# Mutating a nanobody against an RNA polymerase alpha domain

The target was a protein from an unclassified Bradyrhizobium, annotated as containing an RNA polymerase alpha subunit C-terminal domain. The binder was a 124-residue nanobody, numbered here sequentially along its chain. Every structure and binding outcome described below was predicted by computation, not measured.

Target sequence: MASFSDETPISAIELPSRMRNALIKAGLVTAGHVRKASDTKLRSLPNIGPTFFSQIRKVFNRARTR

Starting nanobody: QVQLQESGGGLVQAGESLRLSCAASGGTSGIDVMGWFRQAPGKEREFVASINVGDGSTYAMDFVKGRFTISRDNSKNTLYLQMNSLKPEDTAVYYCAAWAPPGGRSDGAIIAYWGQGTQVTVSS

Modelled complex:
Amino acid sequence: MASFSDETPISAIELPSRMRNALIKAGLVTAGHVRKASDTKLRSLPNIGPTFFSQIRKVFNRARTR
Amino acid sequence: QVQLQESGGGLVQAGESLRLSCAASGGTSGIDVMGWFRQAPGKEREFVASINVGDGSTYAMDFVKGRFTISRDNSKNTLYLQMNSLKPEDTAVYYCAAWAPPGGRSDGAIIAYWGQGTQVTVSS
């Protein structure tokens, strides 16, 4: 499984630009920020639909590699 | 392999400025993102600011926004952090970091490189 540490900036992660921009605007700029964010917060982001919410959780997998 | 070496740390008074440098050497052509982290005693290392090597776009965390500026000299492979209006809570070891995707698709690991850190101490 592909992985990256909580410290990895999302700008270093291959993502659709719309998803990356929405996360950055919400102050979620590292993988750790995204992993710690609540489902409610992620679902409420502008320009994030249900498909992108699922993709965010898949890409950022709450379990992290140490 | 990429090697990162920080410099420019030291002891300063609150309100003063410092500029940190990070010299990158080795196989730097694959680096996509560079950034600064800091670690205060007893705390986890935290993200401060980053710069995208390709287009030069930057981001800084709100707790330093307006005070710290990240920049990069492409010709010298040198990353900078200009730190103005320093506060005692900025006291930490500051680390330079760089990220290079190994070229894999969804299953490739992002490779992170870290410097040794430079101490910044801000007294009141």
């Amino acid at each position: 499984m592909a992985s990256f540490s909580d410290e990895t900036p999302i700008s270093a992660i291959e993502l659709p630009s719309r998803m990356r921009n929405a996360l950055i605007k919400a102050g979620l700029v590292t993988a750790g920020h995204v992993r710690k964010a609540s489902d409610t917060k992620l679902r409420s982001l502008p320009n994030i639909g249900p498909t992108f919410f699922s993709q965010i959780r898949k890409v950022f997998n709450r379990a992290r590699t140490r | 392999q990429v090697q990162l070496q920080e410099s420019g740390g030291g002891l300063v008074q609150a309100g003063e400025s410092l500029r940190l440098s990070c010299a990158a050497s080795g196989g730097t052509s694959g680096i996509d993102v560079m950034g600064w982290f800091r670690q205060a005693p007893g705390k986890e290392r935290e993200f401060v600011a980053s710069i995208n090597v390709g287009d030069g776009s930057t981001y800084a965390m709100d707790f330093v926004k307006g005070r710290f500026t990240i920049s990069r000299d492409n010709s010298k492979n040198t990353l900078y952090l200009q730190m103005n209006s320093l506060k005692p809570e900025d006291t930490a070891v500051y680390y330079c970091a760089a990220w290079a995707p190994p070229g894999g698709r969804s299953d490739g690991a992002i490779i992170a490189y870290w410097g040794q850190g430079t101490q910044v101490t801000v007294s009141s």

The site combined target loop residues (Phe4, Glu7, Thr8, Pro9, Val29, Thr30) with helical ones (Ala12, Ile24, His33). It was largely nonpolar, although Glu7 formed a salt bridge with the nanobody's Arg45. Each mutant was compared with the parent sequence, meaning the best design up to that point.

## 1. Asp107 to Ser

Changing Asp107 to Ser in CDR3 was predicted to be harmful. The aspartate had no stable contact with the target, and the mutant could not be placed with confidence, so the contacts offered no explanation.

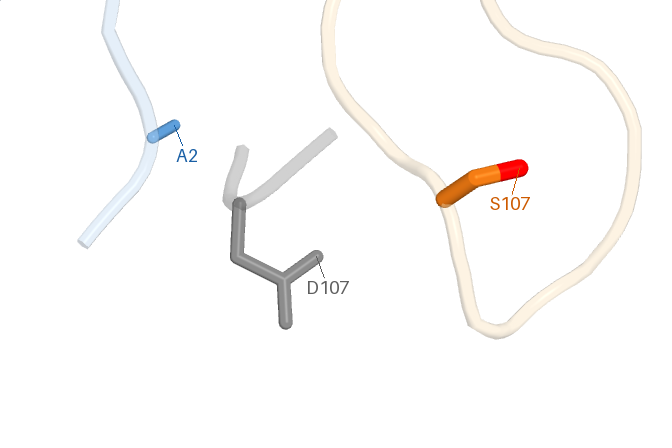
Asp107 to Ser overlaid on the parent's pose near target Ala2, with the old side chain gray, the new one orange and target residues blue. Throughout, dashed lines are the polar contacts of just the one model drawn; the text counts only contacts that most of the models share.

## 2. Tyr59 to Asp

Mutating Tyr59 to Asp in CDR2 gave a much poorer predicted binder. The tyrosine had rested against target Ile24, whereas the mutant had no reliable pose. A short, charged side chain was probably a poor partner for that hydrocarbon surface.

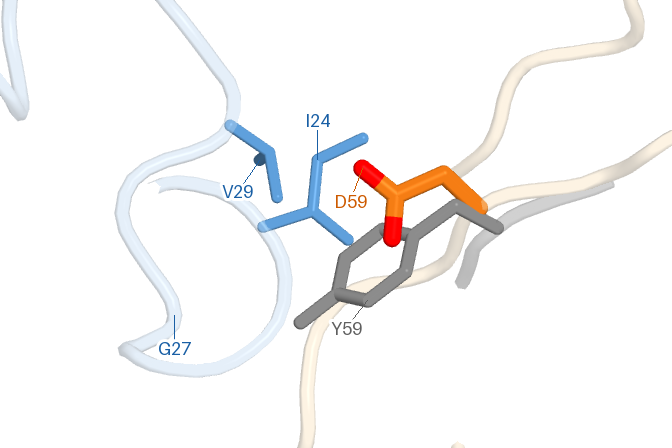
Tyr59 to Asp overlaid on the parent's pose, with target Ile24, Gly27 and Val29.

## 3. Ser50 to Thr

Ser50 to Thr, in CDR2, was predicted to be helpful. Serine only grazed target Ser11, while threonine also brushed Pro9. Its extra methyl group may have filled a little space beside the proline ring without sacrificing the hydroxyl. This mutant became the parent sequence.

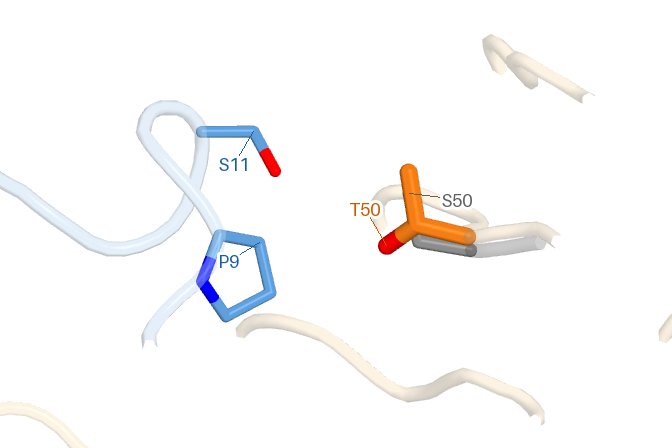
Ser50 to Thr, with target Pro9 and Ser11.

## 4. Tyr59 to Ile

Replacing Tyr59 with Ile was predicted to stabilize the complex greatly. Isoleucine kept the contact with target Ile24 and added Val29, suggesting that an aliphatic side chain fitted this hydrophobic patch better than a flat ring or a charge.

The effects spread further. The nanobody's Thr50 settled against Pro9, and in CDR3, Ser106 and Gly108 gained backbone-to-backbone hydrogen bonds with target Ala2 and Ser3, respectively, although Trp99 lost touch with Thr8. The new parent sequence carried Thr50 and Ile59.

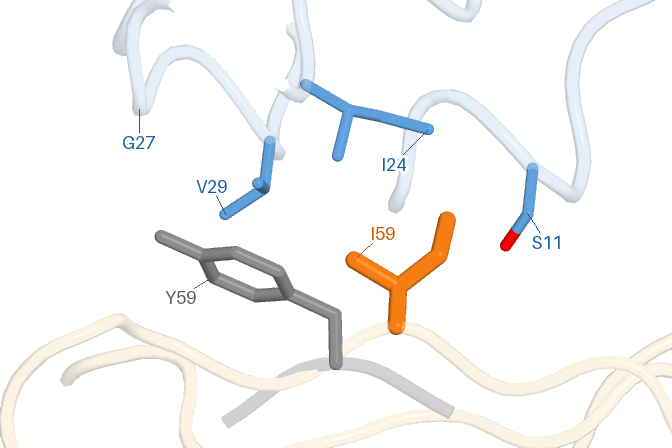
Tyr59 to Ile, with target Ser11, Ile24, Gly27 and Val29.

## 5. Ala109 to Ser

The CDR3 mutant Ala109 to Ser was a poorer predicted binder. Alanine had lightly touched target Ser3, but serine made no lasting contact. The backbone bonds from Ser106 and Gly108 disappeared, as did the contact between Ile110 and target Thr8. Even an added hydroxyl seemed enough to disturb the loop.

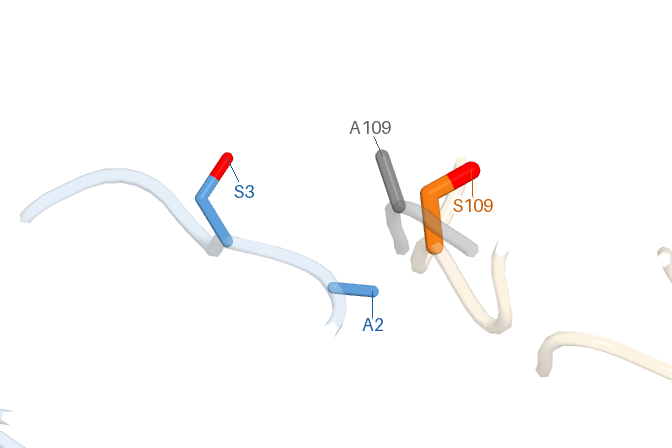
Ala109 to Ser, with target Ala2 and Ser3.

## 6. Val33 to Leu

In CDR1, Val33 to Leu was predicted to destabilize the complex. Valine sat against target Ala12. Leucine reached Pro9 and Ser11 as well, and the nanobody's Ile110 gained contact with Ala12.

However, Ser106, Gly108 and Ile110 lost their backbone pairing with the target's N-terminus, where Ile110 had been bonded to Ser3. The longer side chain may have shifted the target, gaining local packing at the expense of hydrogen bonds elsewhere.

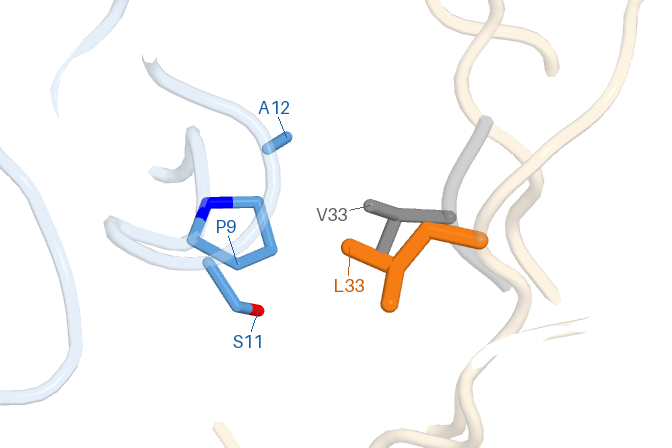
Val33 to Leu, with target Pro9, Ser11 and Ala12.

## 7. Pro102 to Phe

A poorer predicted binder resulted from Pro102 to Phe in CDR3. Proline lay against target Ala2, whereas phenylalanine found no steady partner, and the backbone bonds from Ser106, Gly108 and Ile110 were lost. Proline restricts backbone motion, so it may have held the loop in a shape suited to pairing.

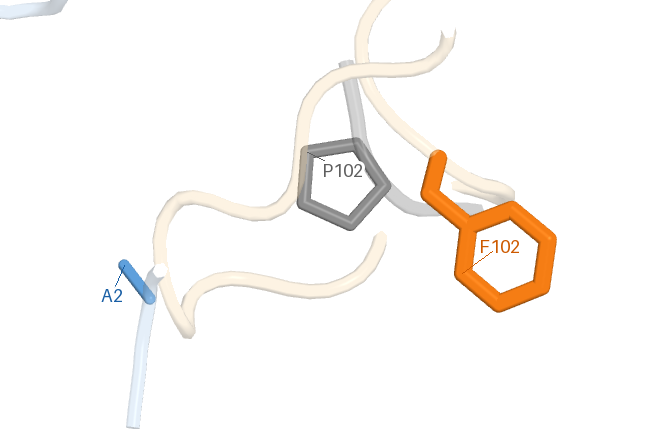
Pro102 to Phe, with target Ala2.

## 8. Gly108 to Asp

Gly108 to Asp was predicted to be very harmful. Glycine had bonded through its backbone to target Ser3, and the mutant yielded no trustworthy pose. Either the new side chain's bulk or its negative charge could have been responsible, and this mutant alone could not separate them.

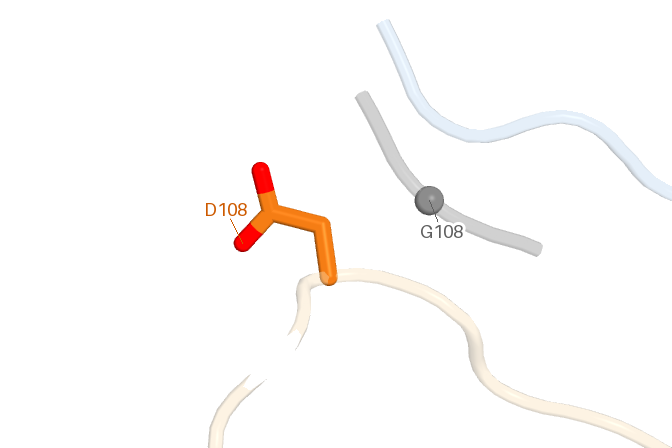
Gly108 to Asp overlaid on the parent's pose, with no target residue near enough to show.

## 9. Ile110 to Thr

Substituting Thr for Ile110 was predicted to destabilize the complex. Besides its backbone bond to target Ser3, isoleucine nestled against Phe4, Thr8 and Ile13. Threonine only skimmed Phe4 and Thr8, and the backbone bonds from positions 106, 108 and 110 vanished. It kept isoleucine's branching but apparently offered too little nonpolar surface.

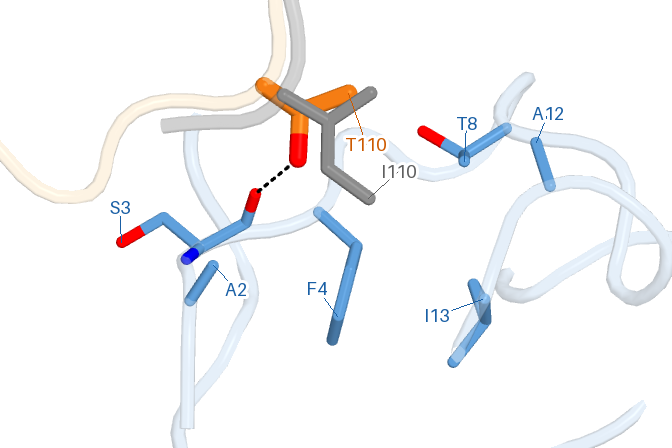
Ile110 to Thr, with target Ser3, Phe4, Thr8 and Ile13 among the residues shown.

## 10. Ile110 to Ser

With Ile110 changed to Ser, the nanobody was a far poorer predicted binder. Serine made only glancing contact with target Phe4 and Ala12. The same backbone bonds were lost, and renewed contact between Trp99 and target Thr8 did not compensate. The decline from isoleucine through threonine to serine suggested that hydrophobic bulk here anchored CDR3.

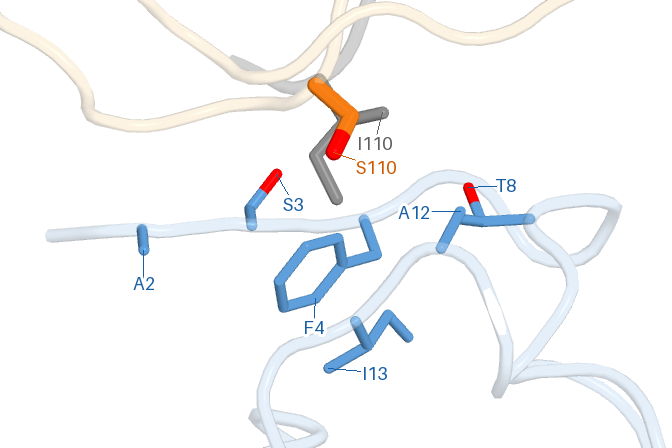
Ile110 to Ser, with target Phe4, Thr8, Ala12 and Ile13 among the residues shown.

## 11. Ala109 to Phe

Ala109 to Phe was predicted to destabilize the complex severely. The ring leaned on target Met1, replacing alanine's faint contact with Ser3, but Ser106 and Ile110 lost their backbone bonds. Together with the serine mutant, this suggested that the loop paired best with a small, nonpolar residue here.

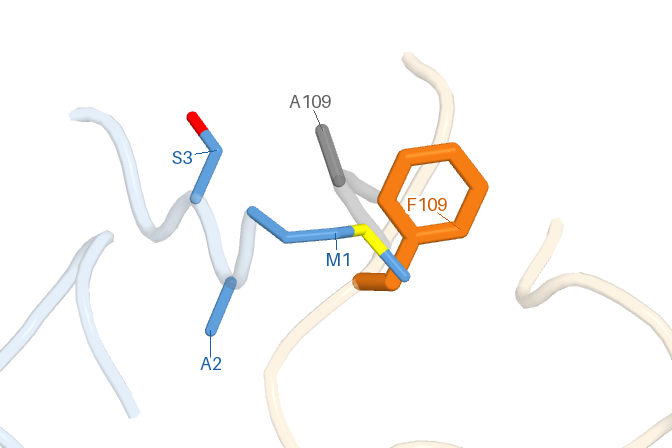
Ala109 to Phe, with target Met1, Ala2 and Ser3.

## 12. Asp107 to Phe

The mutation Asp107 to Phe was predicted to be harmful. In this parent, aspartate brushed target Met1 and Ala2. Phenylalanine held no steady contact, and the backbone bonds from Ser106, Gly108 and Ile110 were lost. Because serine had also fared poorly here, aspartate may have supported the loop's shape more than it gripped the target.

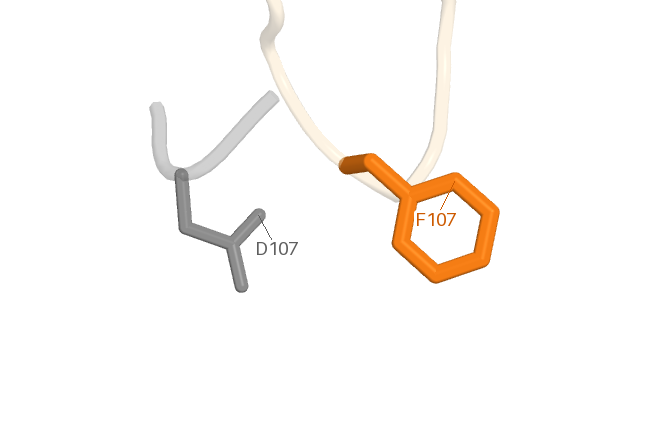
Asp107 to Phe with the parent overlaid on the mutant's pose and no target residue near enough to show.

## 13. Ile59 to Met

Exchanging Ile59 for Met was predicted to be harmless, though no improvement. Methionine preserved the contacts with target Ile24 and Val29 and extended to Ile10. The patch appeared to accept either nonaromatic hydrophobic side chain, without rewarding the extra reach. The parent sequence kept isoleucine.

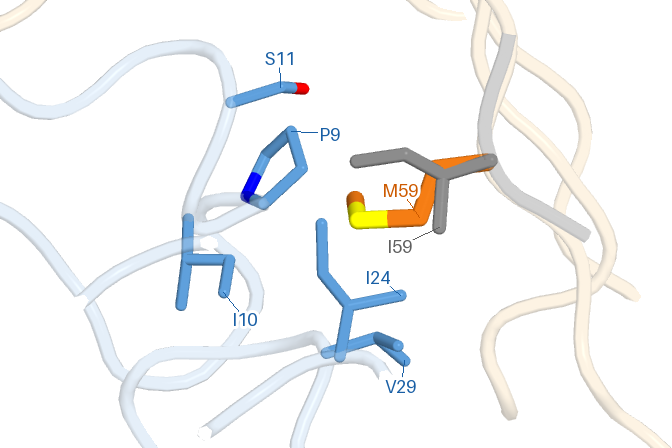
Ile59 to Met, with target Ile10, Ile24 and Val29 among the residues shown.

## 14. Gly108 to Ser

Gly108 to Ser gave neither a better nor a poorer predicted binder. Serine maintained the backbone bond to target Ser3, so this interaction did not require glycine. The bond between Ser106 and target Ala2 was lost, suggesting that it was dispensable on its own. The mutation was not carried forward.

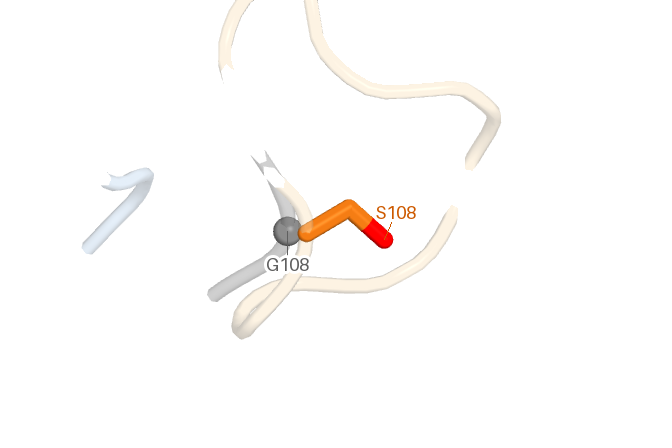
Gly108 to Ser, with no target residue near enough to show.

## 15. Trp99 to Lys

Turning Trp99 of CDR3 into Lys was predicted to be highly harmful. Tryptophan had covered target Pro9 and Ala12, and no dependable pose emerged for the mutant. A flexible, charged chain presumably could not replace a broad aromatic face on these nonpolar residues.

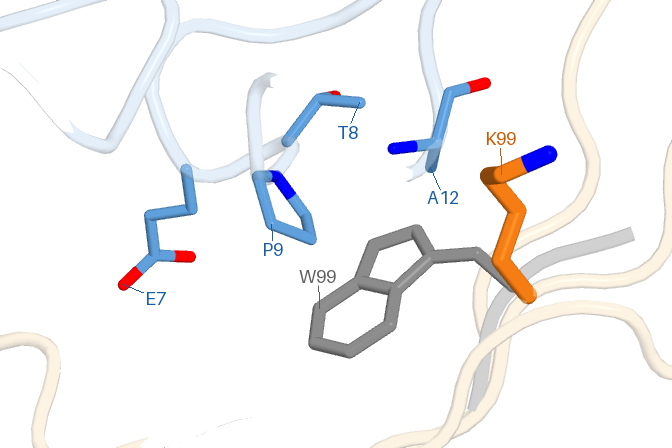
Trp99 to Lys overlaid on the parent's pose, with target Glu7, Thr8, Pro9 and Ala12.

## 16. Trp99 to Tyr

The Trp99 to Tyr mutant was a much poorer predicted binder. Tyrosine still met target Pro9 and Ala12, and the framework's Phe47 gained contact with Pro9. Yet Ser106 and Gly108 lost their backbone bonds, and Ile110 came away from target Thr8. Aromatic character alone seemed insufficient, perhaps because tryptophan's larger ring system also positioned the rest of CDR3.

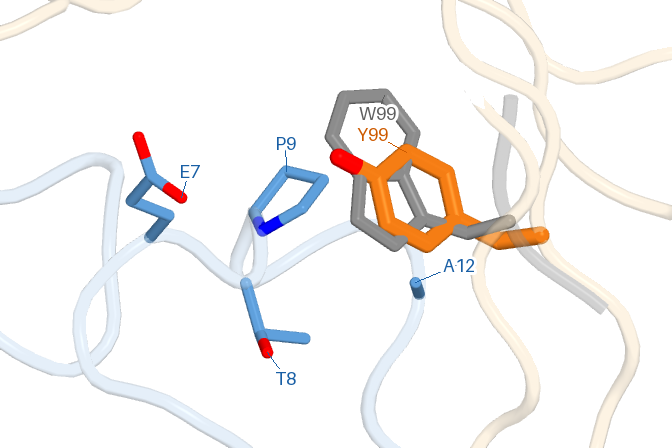
Trp99 to Tyr, with target Glu7, Thr8, Pro9 and Ala12.

## 17. Trp99 to His

Trp99 to His was predicted to destabilize the complex strongly. The mutant's placement was too uncertain to assign contacts. Histidine's smaller, more polar ring probably could not cover target Pro9 and Ala12 as tryptophan had.

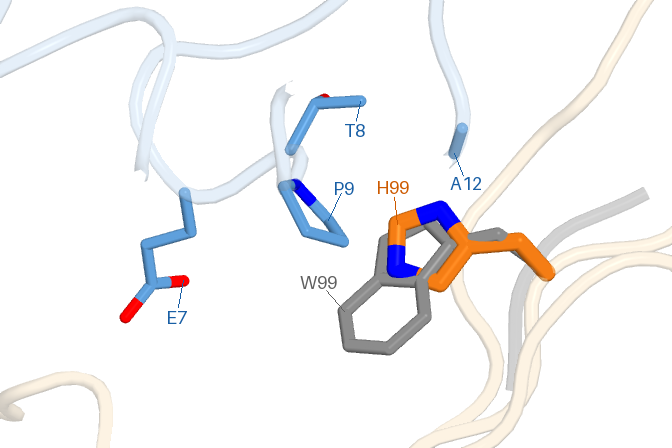
Trp99 to His overlaid on the parent's pose, with target Glu7, Thr8, Pro9 and Ala12.

## 18. Gly108 to Gln

Introducing Gln in place of Gly108 was predicted to be harmless but brought no gain, so the parent sequence stayed. The backbone bond to target Ser3 survived. Since both serine and the larger glutamine were tolerated, aspartate's penalty more likely came from its charge than its size.

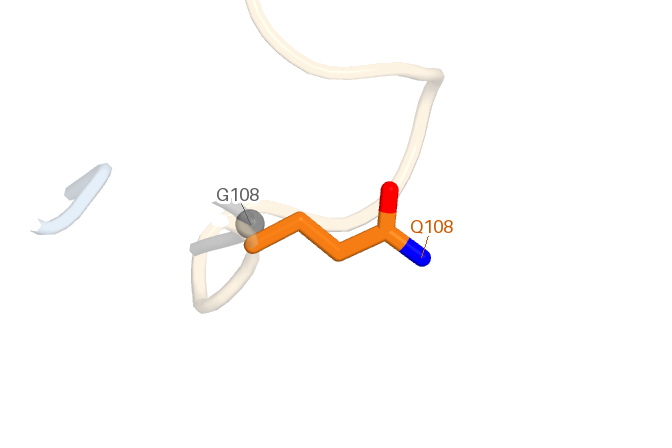
Gly108 to Gln, with no target residue near enough to show.

## 19. Trp99 to Met

Mutating Trp99 to Met produced a far poorer predicted binder. Where tryptophan had lain across target Pro9 and Ala12, methionine gave no convincing pose. Hydrophobicity alone was apparently not enough, and the substitutions here together pointed to a need for tryptophan's size and flat shape.

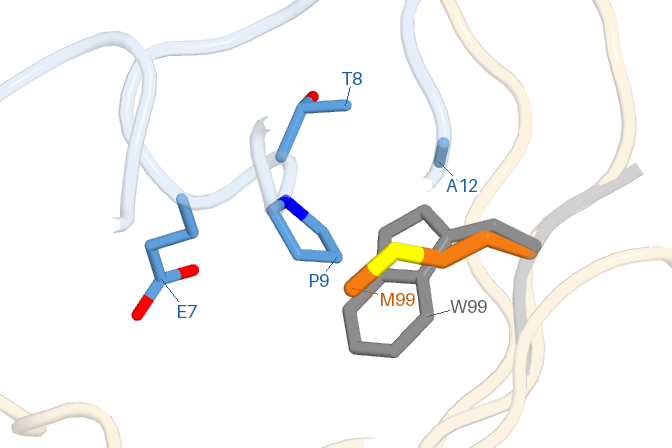
Trp99 to Met overlaid on the parent's pose, with target Glu7, Thr8, Pro9 and Ala12.

## The resulting design

The best design was mutant 4, carrying Ser50 to Thr and Tyr59 to Ile. It was a far better predicted binder than the starting nanobody, although confidence in its modelled interface was only moderate.

Final sequence: QVQLQESGGGLVQAGESLRLSCAASGGTSGIDVMGWFRQAPGKEREFVATINVGDGSTIAMDFVKGRFTISRDNSKNTLYLQMNSLKPEDTAVYYCAAWAPPGGRSDGAIIAYWGQGTQVTVSS

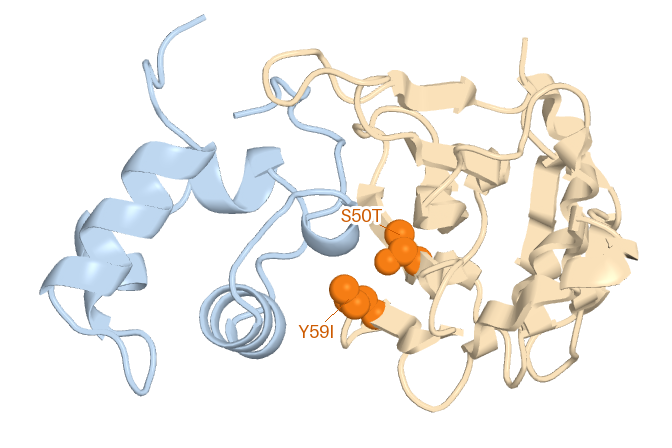
The final complex, with the target pale blue, the nanobody pale orange and the side chains that differ from the start as orange spheres.

## What this target wants from a binder

The predictions favored well-fitted hydrophobic side chains at the nanobody's main anchors: tryptophan at 99 over target Pro9 and Ala12, isoleucine at 110 against Phe4, Thr8 and Ile13, and isoleucine or methionine at 59 against Ile24 and Val29. Nearby, they preferred threonine to serine at 50 and valine to leucine at 33.

They also favored a CDR3 able to pair its backbone with target Ala2 and Ser3. The nanobody's Pro102, Asp107 and Ala109 were best left alone, while position 108 accepted glycine, serine or glutamine.

The framework completed the modelled interface, though none of it was mutated. Arg45 and Glu44 formed salt bridges with target Glu7 and Lys36, respectively, Phe37 and Trp114 lay against Glu7, and Phe47 covered Val29 and Thr30.

The predictions argued against aspartate at 59 or 108, smaller residues at 99, small polar residues at 110, and added bulk that gained a local contact while disrupting the backbone pairing of CDR3.